Shaping a minibinder against PtsN

The target is PtsN, a PTS IIA-like nitrogen-regulatory protein from Sebaldella, and the binder is a helical protein of 64 residues.

Target sequence: MSNLYSERLIAVNLEADSKDSAIEQLICMLDKENRINSLSEFRDSIYERENESTTEVGEYTAIPHGRSETVIENSVCIATLKKPVIWNFETKEEIDIIFMLAVKKDSSDTHIEILSELASKIMEEDFISNIKNSDSKNEIYKIITEKEDSK

Starting binder: SEKRERRKNLLMKQAELLIPLAKELGMGKLAEIIQAIYDQADDPKMDYAKTMGEVEQIVKDYLQ

A model of the two together, with the target as the first chain:
């Protein structure tokens, strides 16, 4: 069964001293869980996109993403950072929450669907604060996979 | 207010991510819809959170 989200792809209070360190650590998590088959190729796809325009979206949150032949299974890797890092060096904008999207090359529909869903969730009043204040991978997993259709 | 201005900025930044992706994927009509929302972000009546939920639904309907 395909698992877009997984507790094994969530890091709470990740220690990273830079944007590059944070990106590398999340890519390593994807590799460890067999979500990509080439670290270097996936890294290149993330930076190809990030170098066009950085992916900070507000609320100290960034959504780095890569659609690549090296992606074995569509995945979202999530981290809260122990300390904010600068994500945009021109504006000095800092982030402490990362949603890294790994999308299979032939999954274009999934790519924009995931991104639009995350965009909508980030706009919700409590979504980011609930994630930021979470103590565990299980809590974050529940927040990101919970559907709120009764409201 | 400061809260409303932050939500406007969130909507605009998220549209800036979605528009180029939609164009790259050949979804030009979708990109036009999202662009129109982006162009109207100064509308004092716009509910930014509701609008982004509507964008999510439009994406789902487009992919159906």

The site runs along the target helix bearing Ile112, Leu115, Ala119 and Met123, and across to a loop containing Val57. Charged residues, including Arg49, Arg67, Glu93 and Glu125, lie around it. All structures and binding changes here are computed, and none is measured in the lab.

Each variant makes substitutions in the binder and is compared with the reference, the best design up to that point.

Problem: Val59, in the binder's third helix, rests against target Ile112 and Ser116. Is V59L predicted to outperform the reference?

Solution: No, it underperforms badly. Leucine keeps Ile112 but loses Ser116, and binder Leu17 and Met52 each give up a contact. The longer side chain probably disturbs how the helices sit on the target.

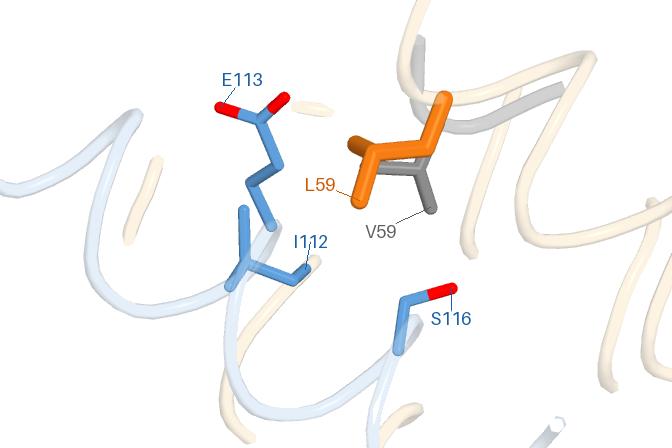
V59L near target Ile112, Glu113 and Ser116, with the old side chain gray, the new one orange and target residues blue. Each close-up shows one of several predicted models, with close polar atoms joined by dashes; a bond that most other predictions lack is treated as absent in the text.

Problem: In the binder's first helix, Leu10 touches target Gly58, Glu59 and Met123, while Leu18 touches Leu115 and Ser116. Does predicted binding drop with L10F and L18W?

Solution: Yes, steeply. Both rings reach target Ala119, and Phe10 shifts toward Val57 and Ile122. Between them, binder Gln14 loses its hold on Val57 and its hydrogen bond to the Ala119 backbone. Crowding is plausible, though either ring could be responsible.

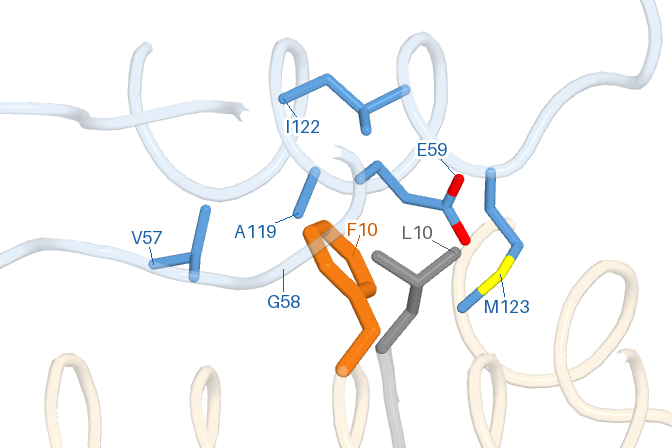
L10F with target Val57, Gly58, Glu59, Ala119, Ile122 and Met123.

Problem: Binder Met27, in a loop, shares target Ile112 with Val59. Is complex formation predicted to be favoured or disfavoured by M27W with V59L?

Solution: Strongly disfavoured, and the model cannot place the binder reliably. V59L already does badly alone, so this says little about tryptophan.

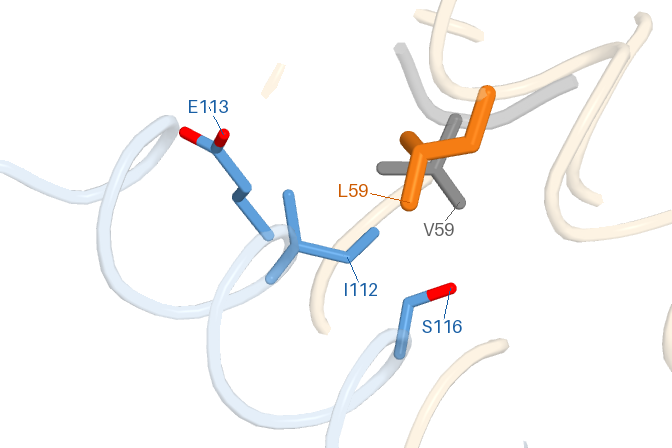
V59L beside target Ile112, Glu113 and Ser116.

Problem: Binder Lys13, in the first helix, lies against target Val57 and forms salt bridges with target Glu56 and Glu93. Is K13Y expected to beat the reference?

Solution: No, it falls far behind. Tyrosine lies along the target loop and hydrogen bonds to Glu93, but the salt bridges go, and neighbouring Gln14 loses Val57 and its backbone hydrogen bond. The rigid ring may unsettle the packing along this loop.

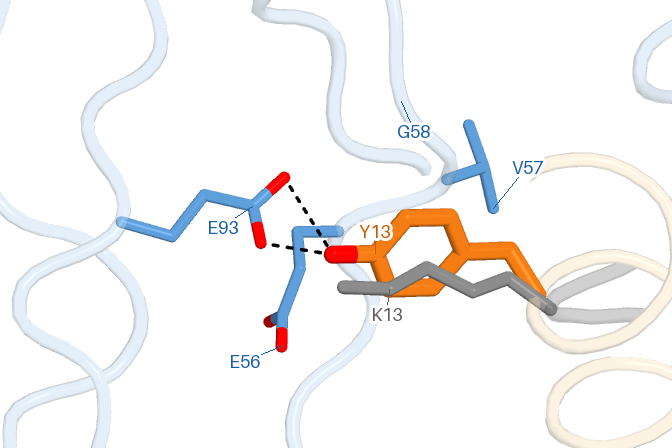
K13Y with target Glu56, Val57, Gly58 and Glu93.

Problem: One turn along, binder Leu17 nestles among target Thr55, Val57 and Leu115. Does L17R lower predicted binding?

Solution: Yes, sharply, and no dependable bound arrangement emerges. A long, charged side chain is probably hard to accommodate on this largely nonpolar patch.

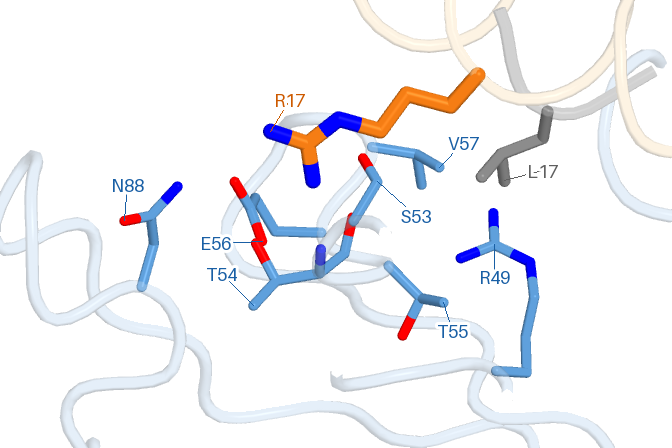
L17R laid onto the earlier design's pose, near target Arg49, Thr55, Glu56 and Val57.

Problem: Binder Leu10 spans target Gly58, Glu59 and Met123, and Tyr48 in the third helix only grazes Met123. Do L10M and Y48F favour or disfavour the modelled complex?

Solution: They favour it, and this variant becomes the reference. Met10 keeps the same partners, while Phe48 settles against Met123. A flexible chain at 10 and a ring without its hydroxyl at 48 may both suit this greasy residue, but their contributions cannot be separated.

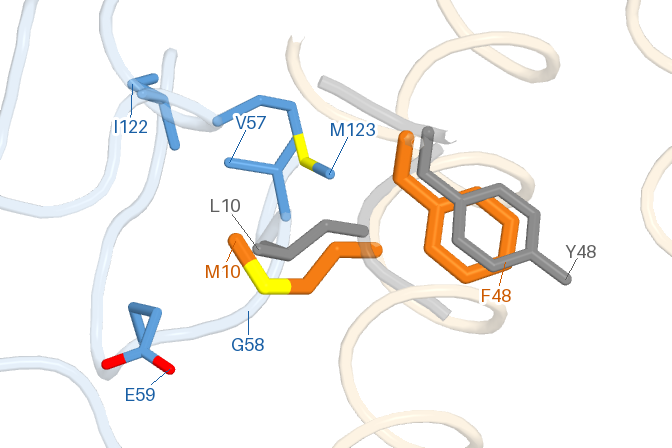
L10M and Y48F with target Val57, Gly58, Glu59, Ile122 and Met123.

Problem: Binder Met10 and the third helix's Ala49 both touch target Met123. Is M10L with A49L predicted to improve on the reference?

Solution: No, it does much worse. Leu10 retains the methionine's partners, but Leu49 makes less contact with Met123 than alanine does. Binder Arg7 loses a hydrogen bond to the Met123 backbone, and Glu24 its salt bridge to target Arg67. Position 49 may lack room, although the reversal at 10 could also contribute.

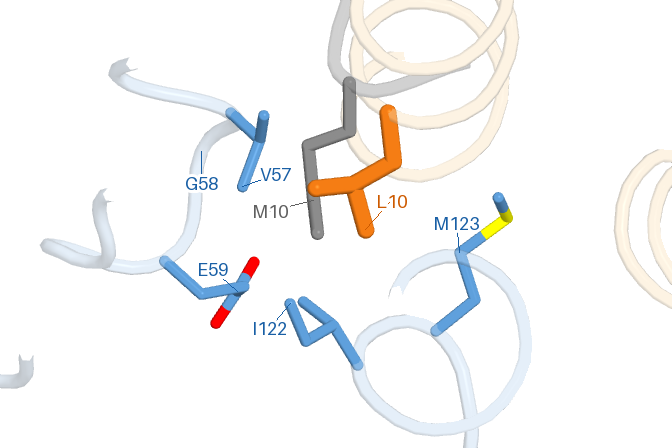
M10L with target Val57, Gly58, Glu59, Ile122 and Met123.

Problem: Pro20 sits within the binder's first helix and has no lasting contact with the target. Does computed binding fall with P20Q?

Solution: No, it climbs, and P20Q is carried forward. Glutamine hydrogen bonds to target Arg49 and Ser53, and binder Met10 and Gln14 now reach Ile122, though a few contacts go, including the Glu24 bridge to Arg67. Proline lacks the backbone hydrogen that helices use for bonding, so a more regular helix may matter alongside the new polar contacts.

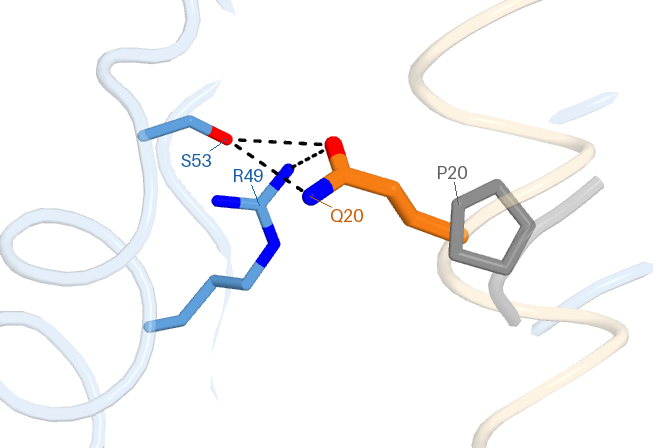
P20Q with target Arg49 and Ser53.

Problem: Binder Leu17 now touches target Thr55, Val57 and Ile63, while Leu30 in the second helix brushes Ile112. Are L17V and L30N expected to favour or disfavour the complex?

Solution: They disfavour it heavily, leaving the binder's placement uncertain. Valine may be too short for the patch, and asparagine may weaken the binder's own nonpolar packing, but there are no reliable contacts to check either idea.

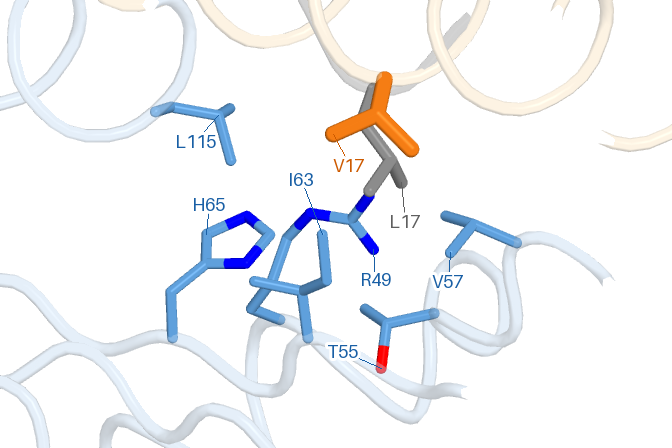
L17V laid onto the earlier design's pose, near target Thr55, Val57, Ile63 and Leu115.

Problem: Binder Leu11 hardly meets target Met123. Gln14 lies among target Val57, Ala119 and Ile122 and hydrogen bonds to the Ala119 backbone. Is L11F with Q14L predicted to outperform the reference?

Solution: Yes, and the pair joins the reference. Phe11 rests on Met123, and Leu14 keeps the glutamine's three partners while adding Met123. Better nonpolar packing probably outweighs the lost hydrogen bond, though neither substitution is tested alone.

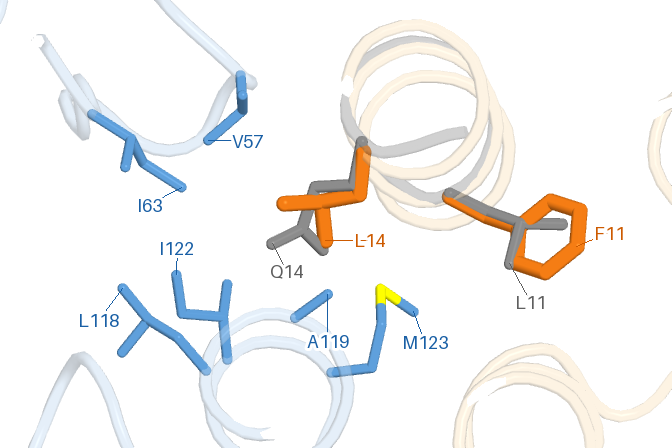
Q14L and L11F with target Val57, Ile63, Leu118, Ala119, Ile122 and Met123.

Problem: Binder Lys13 now leans on target Val57 and pairs with Glu93. Does predicted binding drop with K13I?

Solution: No, it holds steady, and the reference keeps its lysine. Isoleucine still touches Val57. The salt bridge disappears, as does binder Gln20's hydrogen bond to target Arg49, so neither seems essential in this design.

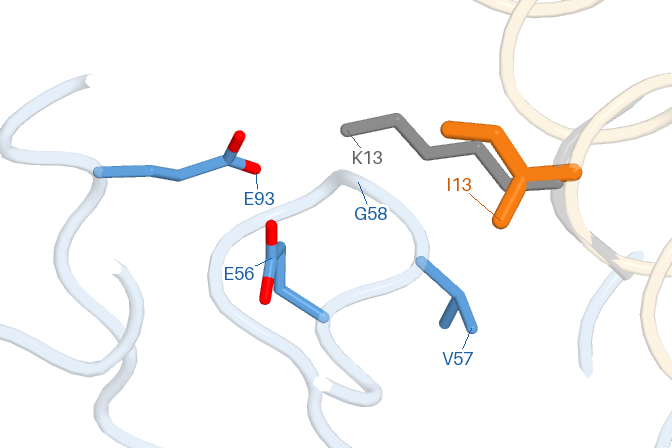
K13I with target Glu56, Val57, Gly58 and Glu93.

Problem: Binder Met52, in the third helix, covers target Ala119, Ser120 and Met123, while Lys13 contacts Val57 and Glu93. Do K13N and M52I favour or disfavour the modelled complex?

Solution: Neither; it is about unchanged, so the reference stays. Asn13 keeps Val57, and Ile52 keeps all three partners, apparently an adequate nonpolar stand-in. The salt bridges to target Glu93 and from binder Arg7 to Glu125 are lost at no evident net cost.

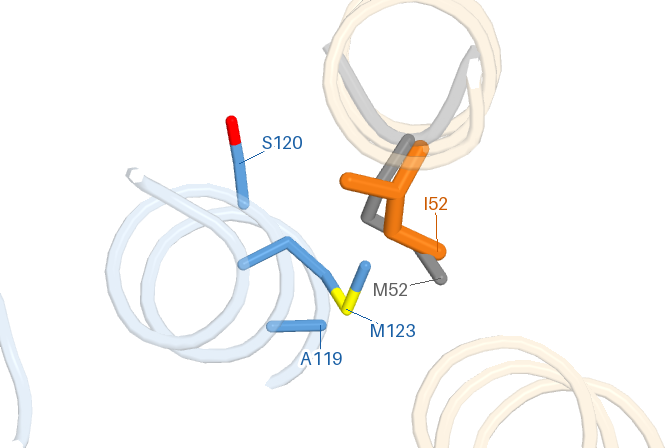
M52I with target Ala119, Ser120 and Met123.

Problem: Binder Leu18 sits on target Ile112, Leu115 and Ser116, and Leu63, at the end of the third helix, on Asp109, Ile112 and Glu113. Is L18R with L63Q expected to beat the reference?

Solution: No, it trails by a wide margin. Arg18 adds Ala119 and Gln63 hydrogen bonds to Asp109, but positions 63 and 25 both lose Ile112. Likely costs are a charge pressed against nonpolar surface and thinner cover for Ile112, in unknown proportions.

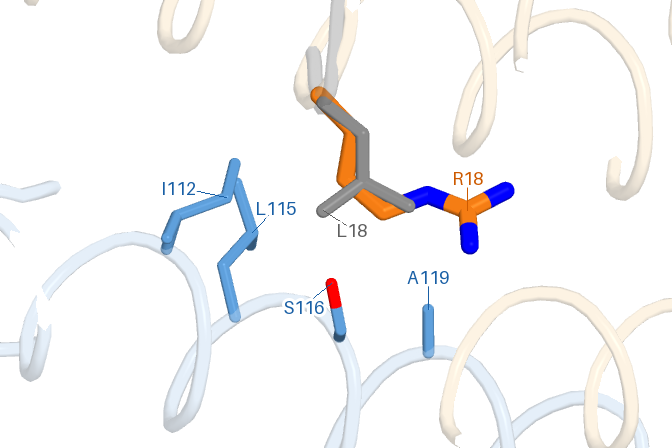
L18R with target Ile112, Leu115, Ser116 and Ala119.

Problem: Binder Leu25, late in the first helix, touches target Ser108 and Ile112, and Leu30 also meets Ile112. Does computed binding drop with L25H and L30Y?

Solution: Yes, it drops. His25 hydrogen bonds to target Arg67 but leaves Ile112, Tyr30 finds no stable partner, and binder Leu63 loses Ile112 too. The new polar contact seems a poor trade for the leucine packing.

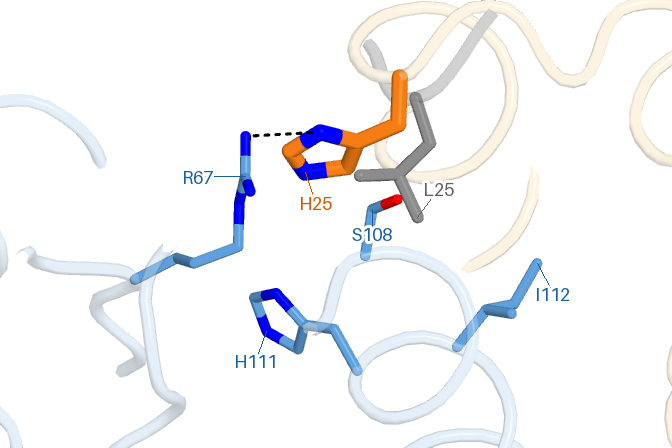
L25H with target Arg67, Ser108, His111 and Ile112.

Problem: Binder Lys13 still contacts target Val57 and Glu93, and Met52 covers Ala119, Ser120 and Met123. Is the complex predicted to be favoured or disfavoured by K13N with M52N?

Solution: Disfavoured, even though the asparagines hydrogen bond to the backbones of Val57 and Ala119. Since K13N with M52I is on par with the reference, the difference points to position 52. A small polar amide probably covers this patch less well than a hydrocarbon side chain.

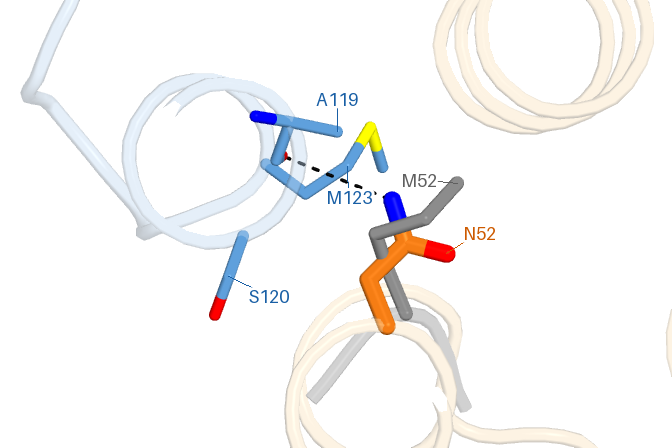
M52N with target Ala119, Ser120 and Met123.

Problem: Lys3, near the binder's amino terminus, forms a salt bridge with target Glu125. Is K3R predicted to outperform the reference?

Solution: No, performance is on par, and lysine stays. Arginine makes the same bridge, so either positive side chain seems to serve.

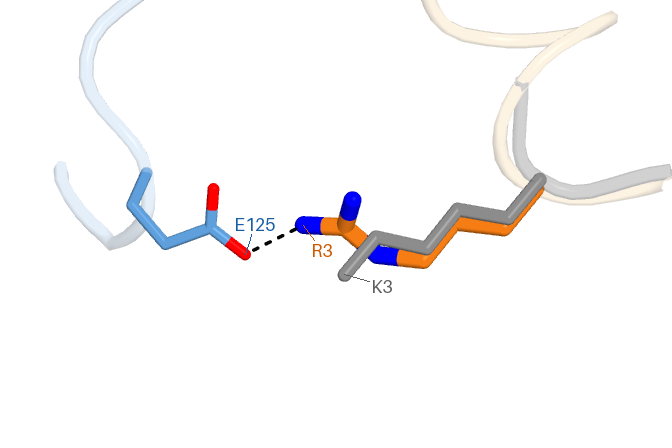
K3R with target Glu125.

Problem: Binder Leu17 touches target Val57 and Ile63, and binder Val59 touches Ile112 and Ser116. Does modelled binding fall with L17Y and V59K?

Solution: Yes, it falls. Tyr17 hydrogen bonds to target His65 and the Ile63 backbone but leaves Val57. Lys59 reaches Glu113, while binder Leu25 loses Ile112 and binder Glu56 leaves target Ser120. Either larger side chain could be displacing well-fitted neighbours.

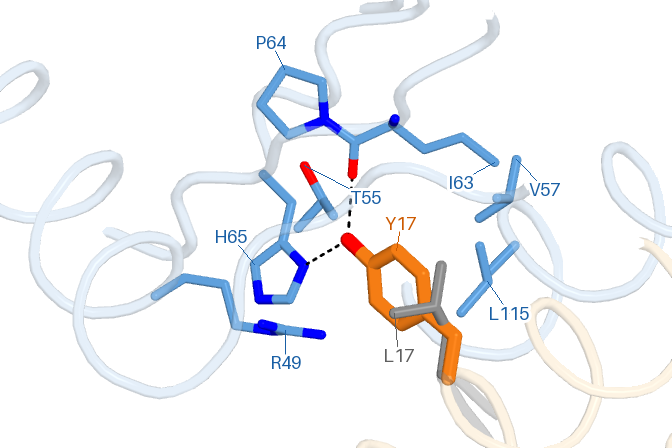
L17Y with target Arg49, Thr55, Val57, Ile63, His65 and Leu115.

Problem: Binder Phe11 rests on target Met123, and Leu14 lies among Val57, Ala119, Ile122 and Met123. Are F11H and L14Y expected to favour or disfavour the complex?

Solution: They disfavour it strongly. His11 makes only a glancing contact with Met123. Tyr14 extends to target Ile63, while binder Leu17 loses that residue and Met10 loses Ile122. Crowding at 14 and weaker packing at 11 are both plausible.

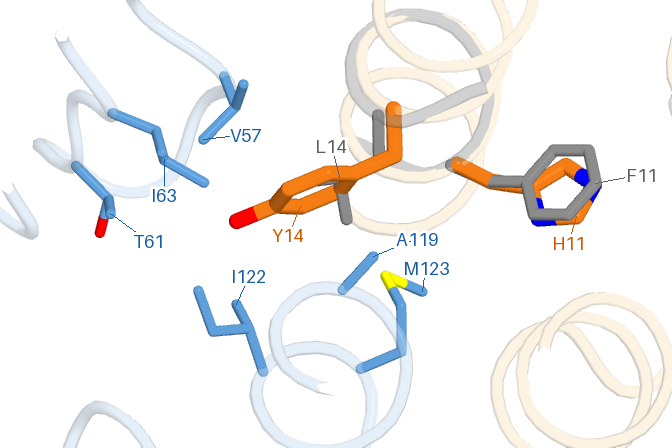
L14Y and F11H with target Val57, Thr61, Ile63, Ala119, Ile122 and Met123.

The best design overall carries L10M, L11F, Q14L, P20Q and Y48F. Its predicted binding is far better than the starting binder's, and its interface is modelled with confidence.

Final binder: SEKRERRKNMFMKLAELLIQLAKELGMGKLAEIIQAIYDQADDPKMDFAKTMGEVEQIVKDYLQ

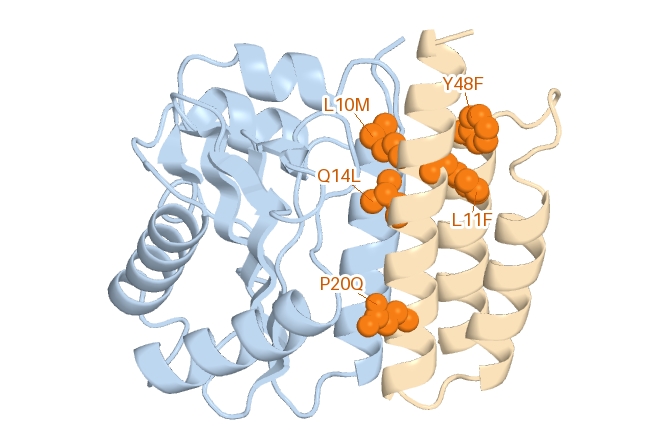
The final complex, with the target pale blue, the binder pale orange and side chains that differ from the start as orange spheres.

The predictions favour closely fitted nonpolar side chains over two parts of this target. Around target Val57, Ala119, Ile122 and Met123, the binder does best with Met10, Phe11, Leu14 and Leu17, supported by a small Ala49 and methionine or isoleucine at 52. Phe48 arrives in an improving pair, but its contact with Met123 does not persist in the final model. Around target Ile112, the preferred set is binder Leu18, Leu21, Leu25, Met27, Leu30, Val59 and Leu63, although Leu21 is never varied and most are tested only in pairs.

At the edges, the predictions favour glutamine over proline at binder position 20, facing target Arg49 and Glu52. They accept lysine or arginine at 3, and lysine, isoleucine or asparagine at 13. The clearest things to avoid are tyrosine at 13, arginine at 17, asparagine at 52 and leucine at 59. More broadly, variants that put large rings at 10, 14, 17 or 18, or trade nonpolar packing for extra hydrogen bonds, are predicted to bind less well.